Antibody Fv variants against a barnase inhibitor

The target was a barnase inhibitor from Pseudomonadota.

Target sequence: MRQGESEAIISAAQTRERCIFDVALDGLTDKGQILDALAQRFDMPRWFGHNWDALYDCLTDLSWLPGKGYVLVLTKVAPDTRAASILTDLLTDCCEYWQDRGVPFHVFAQTTRSADAA

Starting Fv, numbered sequentially along each chain: VH: QVQLVQSGAEVKKPGASVKVSCKAFGYTFTSYSIHWVRQAPGQGLEWVGWIKPKRGDTNYAQKFQGRVTMTRDTSISTAYMELSRLRSDDTAVYYCARMQEYLIYFVDDDYWGQGTMVTVSS VL: DIQMTQSPSSVSASVGDRVTIACRASQSVSEELNWYQQRPGKAPQLLIYAANITYSGVPSRFSGSGSGTDFTLTINSLQPEDFATYYCQQIPQYPTTFGGGTKLEIK

Modelled complex:
Amino acid sequence: MRQGESEAIISAAQTRERCIFDVALDGLTDKGQILDALAQRFDMPRWFGHNWDALYDCLTDLSWLPGKGYVLVLTKVAPDTRAASILTDLLTDCCEYWQDRGVPFHVFAQTTRSADAA
Amino acid sequence: QVQLVQSGAEVKKPGASVKVSCKAFGYTFTSYSIHWVRQAPGQGLEWVGWIKPKRGDTNYAQKFQGRVTMTRDTSISTAYMELSRLRSDDTAVYYCARMQEYLIYFVDDDYWGQGTMVTVSS
Amino acid sequence: DIQMTQSPSSVSASVGDRVTIACRASQSVSEELNWYQQRPGKAPQLLIYAANITYSGVPSRFSGSGSGTDFTLTINSLQPEDFATYYCQQIPQYPTTFGGGTKLEIK
């Protein structure tokens, strides 16, 4: 498995036939760079406003990526940053949105740590 | 490496209070909730509540509301659980833990303290 | 509160056996169910989360399945270190609740 991927999460999501979005944030702390990474991975529509509210709107729409459910895997999340805190809160709200509508939407996050010794 | 280290065993009489400590090592203490789970001898696991160390927000199981207080001291990366008006059926091992939570799963979260035995003898 | 019922409460098995442990929730928990292993005198350790995702470092002989109310933990080719007590846990509703446990003993 390539570095930055969570093999167990991806395998489990494939078993359930979920749409999988793995995004390595590479310790990024800049709002714009984080939004760019997510926008690229989700193939965000041209109307994406490149801000947190626009991200929420897109992640609670996903009509351009129809599927039976969605799994977002975030790796190398920089902990204790303003951007990570805002993103976490936003994604929590997205999870609640889809839960209320009976659509699986699961977020798995791995923060930047001293890497586990290989 | 992440580690949670708890205070030592306690023996108490009914009606007393106990305060168990949980010191965190190897990670940013304020970034993760600390859960408290107890286990009576020969019995299963029972969730007591959690604390979010950054602001001190808490959530207690209703069974313990009014008797449990969870606090923390961020300057020494330590969480506390205090249980008052102890009864014999409070005899248990009390664990602090970082664990998987609903909504956003932090995939590394499975760290438990060694447990603190609290014995309430009548 | 969501009640979690585990069965069997205990099982005797030999090294190499395949063991299944069941967990039933009193109402749907979707896929939000964890499995823990606890050795005597030790804290629980996470095995499976989100019903079927193997936690880091957990051997591939452990697998989880199910959704809604019925869940299964399977251990293929049982090893000596697998003799322990196993707990399921639902997480969508506070208080998060655990099953009563399944003690796996050597035959």

All structures and binding outcomes described here were predicted by computation, and none was measured in a laboratory.

In round 1, heavy-chain Y105F ranked far lower than the starting Fv, which remained the working design. Tyr105, in CDR-H3, had paired its backbone with target Val107 and Ala109 and rested against target Phe108. The variant could not be placed reliably on the target. Phenylalanine keeps both backbone and ring, so these contacts did not explain why losing the hydroxyl cost so much.

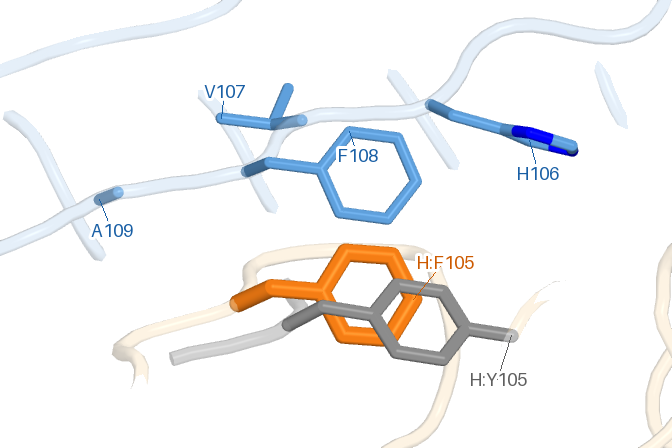
Heavy-chain Y105F, with the old side chain in gray, the new one in orange and target His106, Val107, Phe108 and Ala109 in blue. Here and below, any dashes link polar atoms that lie close in one sampled model; the description keeps to bonds found in a majority of the models.

Round 2 tried heavy-chain V107H, which also ranked far lower. This CDR-H3 valine had nestled among target Ile9, Phe108, Ala109 and Gln110 while hydrogen-bonding to Ala109, backbone to backbone. No dependable complex emerged with histidine. Its larger, polar ring probably fitted poorly into this mostly nonpolar spot.

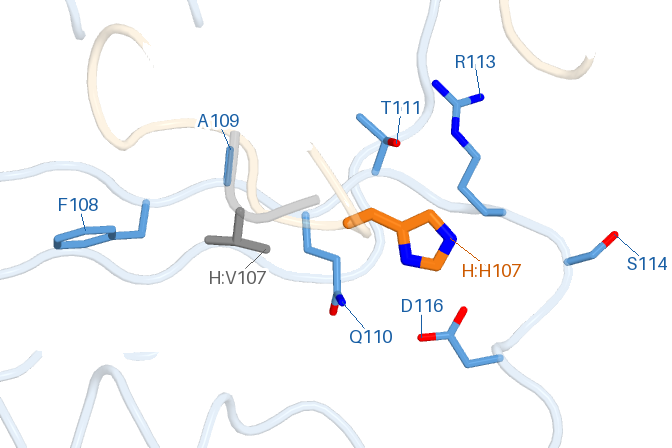
Heavy-chain V107H, overlaid on the earlier pose, near target Phe108, Ala109 and Gln110.

Light-chain E31L, in round 3, ranked much lower too. Glu31, in CDR-L1, had formed salt bridges with target Arg16 and Arg18 and a hydrogen bond with target His106. Leucine can make none of these, which likely explains why the variant's binding mode was uncertain.

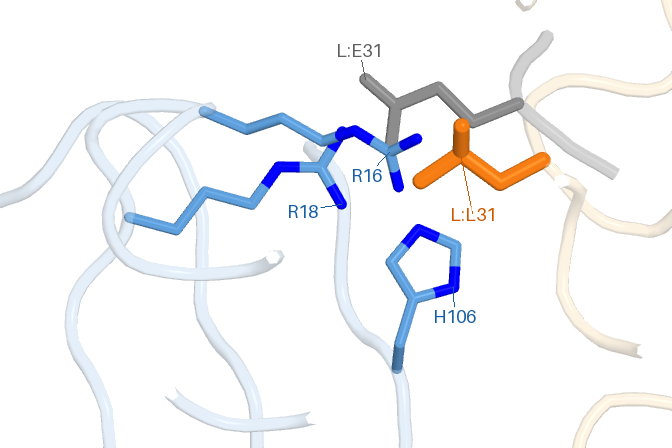
Light-chain E31L beside target Arg16, Arg18 and His106.

With heavy-chain D108E in round 4, the ranking stayed about the same. Asp108, in CDR-H3, had only grazed target Gln110 and Arg113, whereas the longer glutamate hydrogen-bonded to target Ser114. Heavy-chain Val107 also gained contact with target Met1, and light-chain Glu31 packed against target His106. These additions brought no clear predicted benefit, and the mutation was not kept.

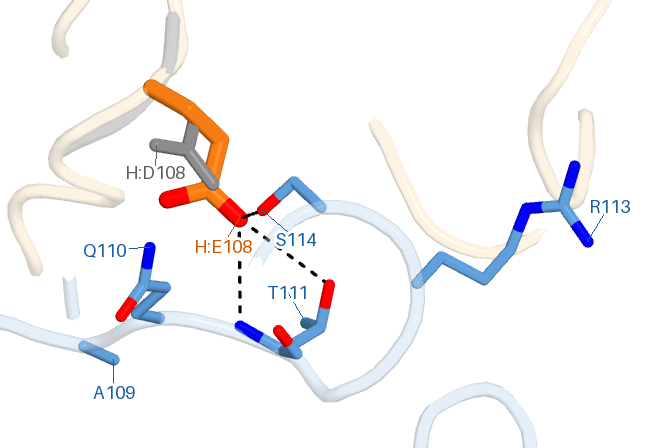
Heavy-chain D108E with target Gln110, Arg113 and Ser114.

In round 5, light-chain E31D ranked lower than the working design. Aspartate kept the charge that had engaged target Arg16 and Arg18, but it is one methylene shorter, and the variant had no reliable placement. Its penalty was milder than leucine's, suggesting that both charge and reach mattered here.

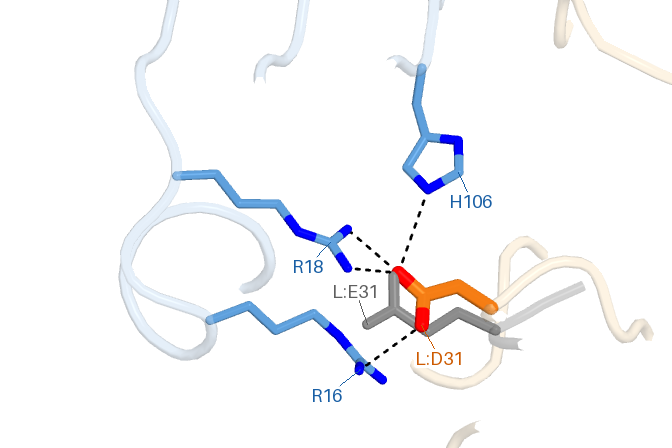
Light-chain E31D near target Arg16, Arg18 and His106.

Round 6 combined heavy-chain S31D with light-chain E31D/I53R and ranked far lower. Heavy-chain Ser31, in CDR-H1, had hydrogen-bonded to target Asp80, which another aspartate might repel. Light-chain Ile53, in CDR-L2, had covered target Ala8, Ile9, Ala12 and Phe108, a greasy patch ill suited to arginine. With no trustworthy structure, and E31D already harmful alone, the blame could not be divided.

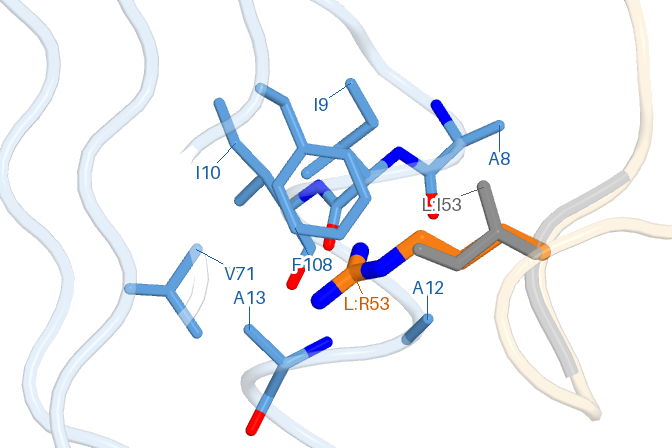
Light-chain I53R, superimposed on the earlier pose, with target Ala8, Ile9, Ala12 and Phe108.

Heavy-chain I104T ranked far lower in round 7. Ile104, in CDR-H3, had lain against target Thr88, Leu91 and Thr92 on a helix and target Val107 on a strand. The variant's position was unresolved, but the smaller, more polar threonine presumably filled that space less well.

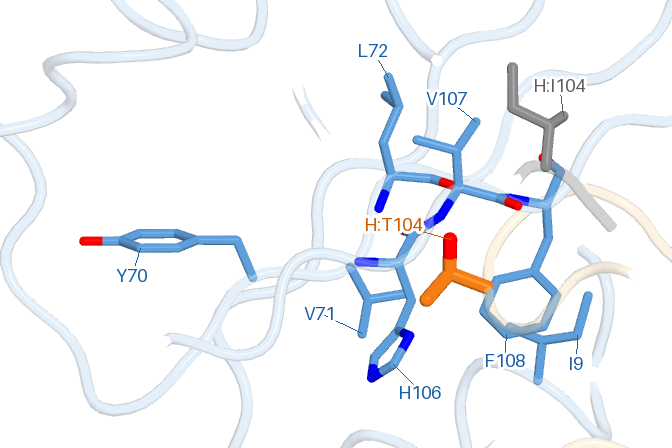
Heavy-chain I104T, laid onto the earlier pose, near target Leu72, Val107 and Phe108.

Round 8 tested heavy-chain I104D, and it likewise ranked far lower. Again no convincing complex formed. Burying a carboxylate beside target Leu91 and Val107 would be costly, and together the two substitutions pointed to a need for hydrophobic bulk.

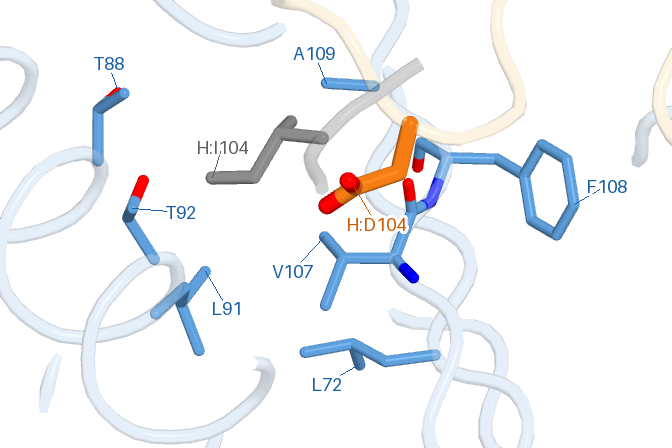
Heavy-chain I104D, overlaid on the earlier pose, among target Thr88, Leu91, Thr92 and Val107.

In round 9, light-chain P92Y ranked higher and became the working design. Pro92, in CDR-L3, had made no consistent contact, while tyrosine reached target Gln99 and packed against it. Heavy-chain Tyr102 meanwhile lost both its hydrogen bond and its packing with that glutamine. The exchange was apparently worthwhile, though removing proline's backbone constraint may also have contributed.

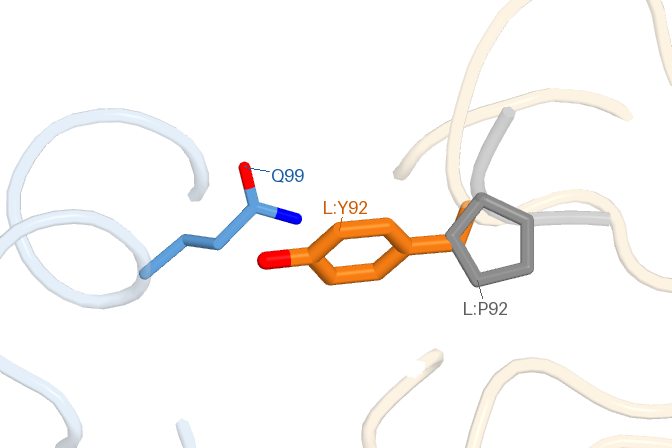
Light-chain P92Y beside target Gln99.

Light-chain E32D followed in round 10, ranked higher still, and was carried forward. Glu32, in CDR-L1, had hydrogen-bonded to target His106 in the starting Fv but only brushed it in the working design. Aspartate made that bond, perhaps because its shorter side chain placed the carboxylate more suitably, while light-chain Glu31 gave up its own bond to the histidine. Farther away, heavy-chain Phe106 gained packing with target Thr88, and heavy-chain Asp108 formed a salt bridge with target Arg2. The same shortening thus had opposite effects at adjacent positions.

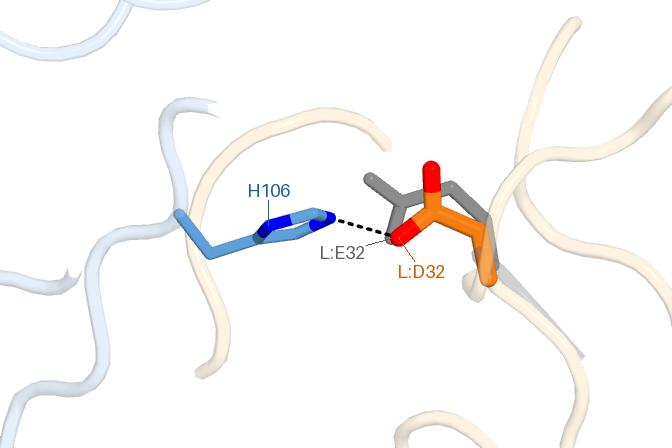
Light-chain E32D next to target His106.

Round 11 joined heavy-chain F106N/D108T with light-chain Y92H, and the variant ranked far lower. In CDR-H3, Phe106 had leaned on target Thr88 and Ala109, while Asp108 had bonded with target Arg2 and Gln110 despite the like charge of target Glu5 nearby. Light-chain Tyr92 had met target Gln99 through packing and a backbone hydrogen bond. The new complex was too uncertain to interpret. Lost aromatic surface and lost charge were both plausible causes, but neither was isolated.

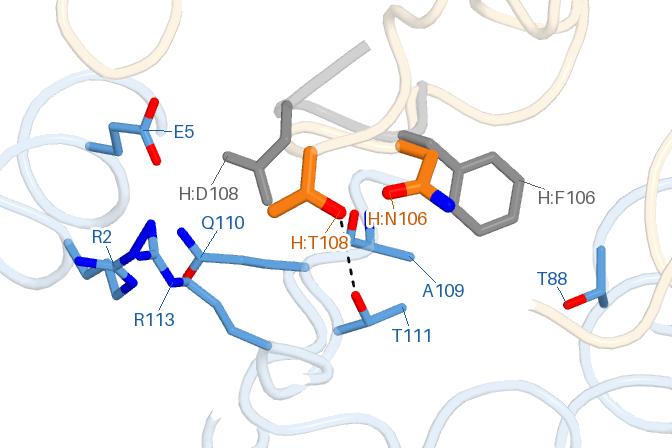
Heavy-chain F106N/D108T with target Arg2, Glu5, Thr88, Ala109 and Gln110.

Light-chain Q93I left the ranking essentially unchanged in round 12 and was set aside. Neither glutamine nor isoleucine at this CDR-L3 position touched the target consistently, which fitted the neutral result.

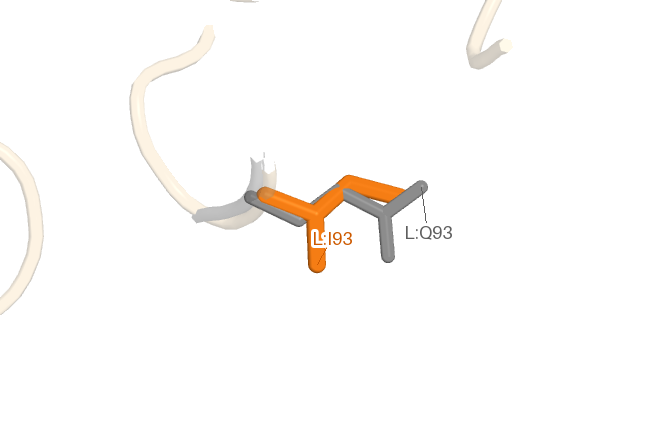
Light-chain Q93I, with no target residue close enough to be drawn.

In round 13, light-chain I53Y ranked lower. Tyrosine retained isoleucine's contacts with target Ile9, Ala12 and Phe108 but lost Ala8. Heavy-chain Val107 traded packing on target Ala109 for Met1, and light-chain Asn52 gained a hydrogen bond to target Arg16. However, the links from heavy-chain Asp108 to target Arg2 and from light-chain Asp32 to target His106 disappeared. The bulky ring may have shifted the fit across the interface.

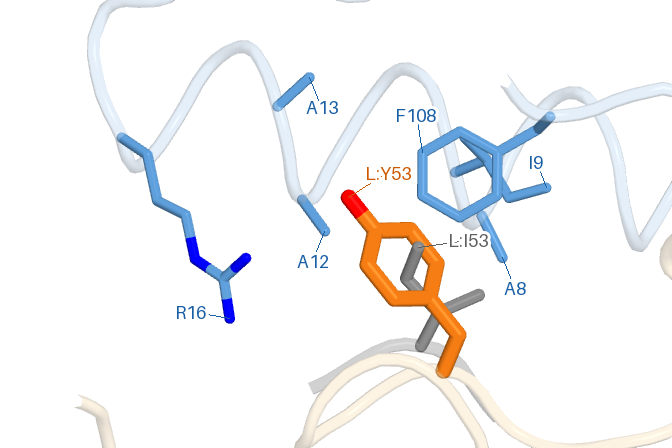
Light-chain I53Y against target Ala8, Ile9, Ala12 and Phe108.

Round 14 introduced light-chain A51D/T54L/Q93I, which ranked higher and became the working design. In CDR-L2, Ala51 had scarcely reached target Arg16, whereas aspartate formed a salt bridge with it. Light-chain Thr54 had skimmed target Ala8, and neither Leu54 nor Ile93 made lasting contact. On the heavy chain, Lys54 gained a salt bridge to target Asp80, and Tyr32 and Tyr102 gained packing with target Thr111 and Thr92, respectively. Heavy-chain Thr28 lost its packing and Ser31 its hydrogen bond with target Asp80, and heavy-chain Leu103 lost its packing with target Glu96. The bridge to Arg16 was a plausible contributor, and Q93I alone had been neutral, but no single mutation could be credited.

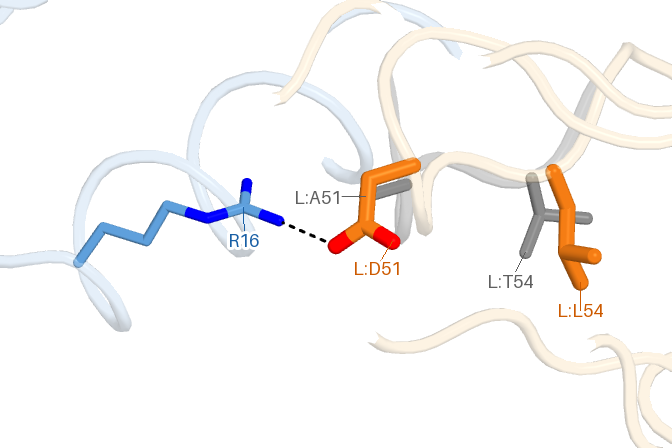
Light-chain A51D/T54L with target Arg16.

The best design overall carried light-chain E32D/A51D/T54L/P92Y/Q93I. It ranked far higher than the starting Fv, and its interface was predicted with confidence.

Final sequence: VH: QVQLVQSGAEVKKPGASVKVSCKAFGYTFTSYSIHWVRQAPGQGLEWVGWIKPKRGDTNYAQKFQGRVTMTRDTSISTAYMELSRLRSDDTAVYYCARMQEYLIYFVDDDYWGQGTMVTVSS VL: DIQMTQSPSSVSASVGDRVTIACRASQSVSEDLNWYQQRPGKAPQLLIYADNILYSGVPSRFSGSGSGTDFTLTINSLQPEDFATYYCQQIYIYPTTFGGGTKLEIK

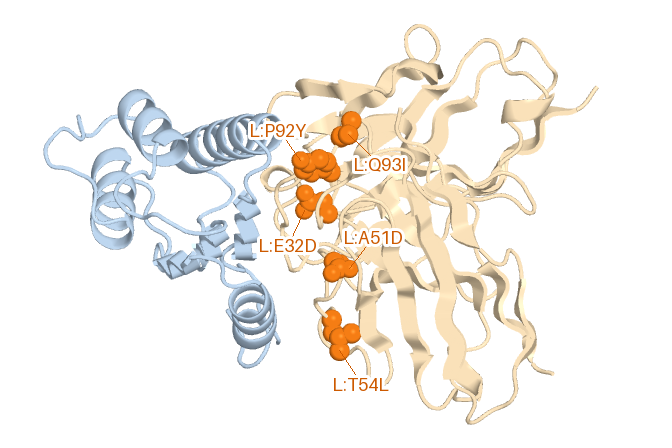
The whole final complex, with the target in pale blue, the Fv in pale orange and side chains that differ from the start as orange spheres.

For this target, the predictions favored a CDR-H3 that paired with the target strand at Val107 and Ala109 through the backbones of heavy-chain Tyr105 and Val107. They preferred tyrosine at heavy-chain 105, compact valine at 107 and hydrophobic isoleucine at 104. Heavy-chain Phe106 and Asp108 added packing and salt bridges, although their individual importance was not established. Light-chain Tyr49, Ala50 and Ile53 gathered around target Phe108, with isoleucine preferred to tyrosine at 53.

Around that core, the predictions favored acidic light-chain residues facing target Arg16, Arg18 and His106: the longer glutamate at 31, the shorter aspartate at 32 and, less certainly, aspartate at 51. They also favored tyrosine at light-chain 92 against target Gln99. The changes to avoid, by these predictions, were putting polar, charged or oversized side chains into the nonpolar core, removing the hydroxyl of heavy-chain Tyr105, and shortening or neutralizing light-chain Glu31.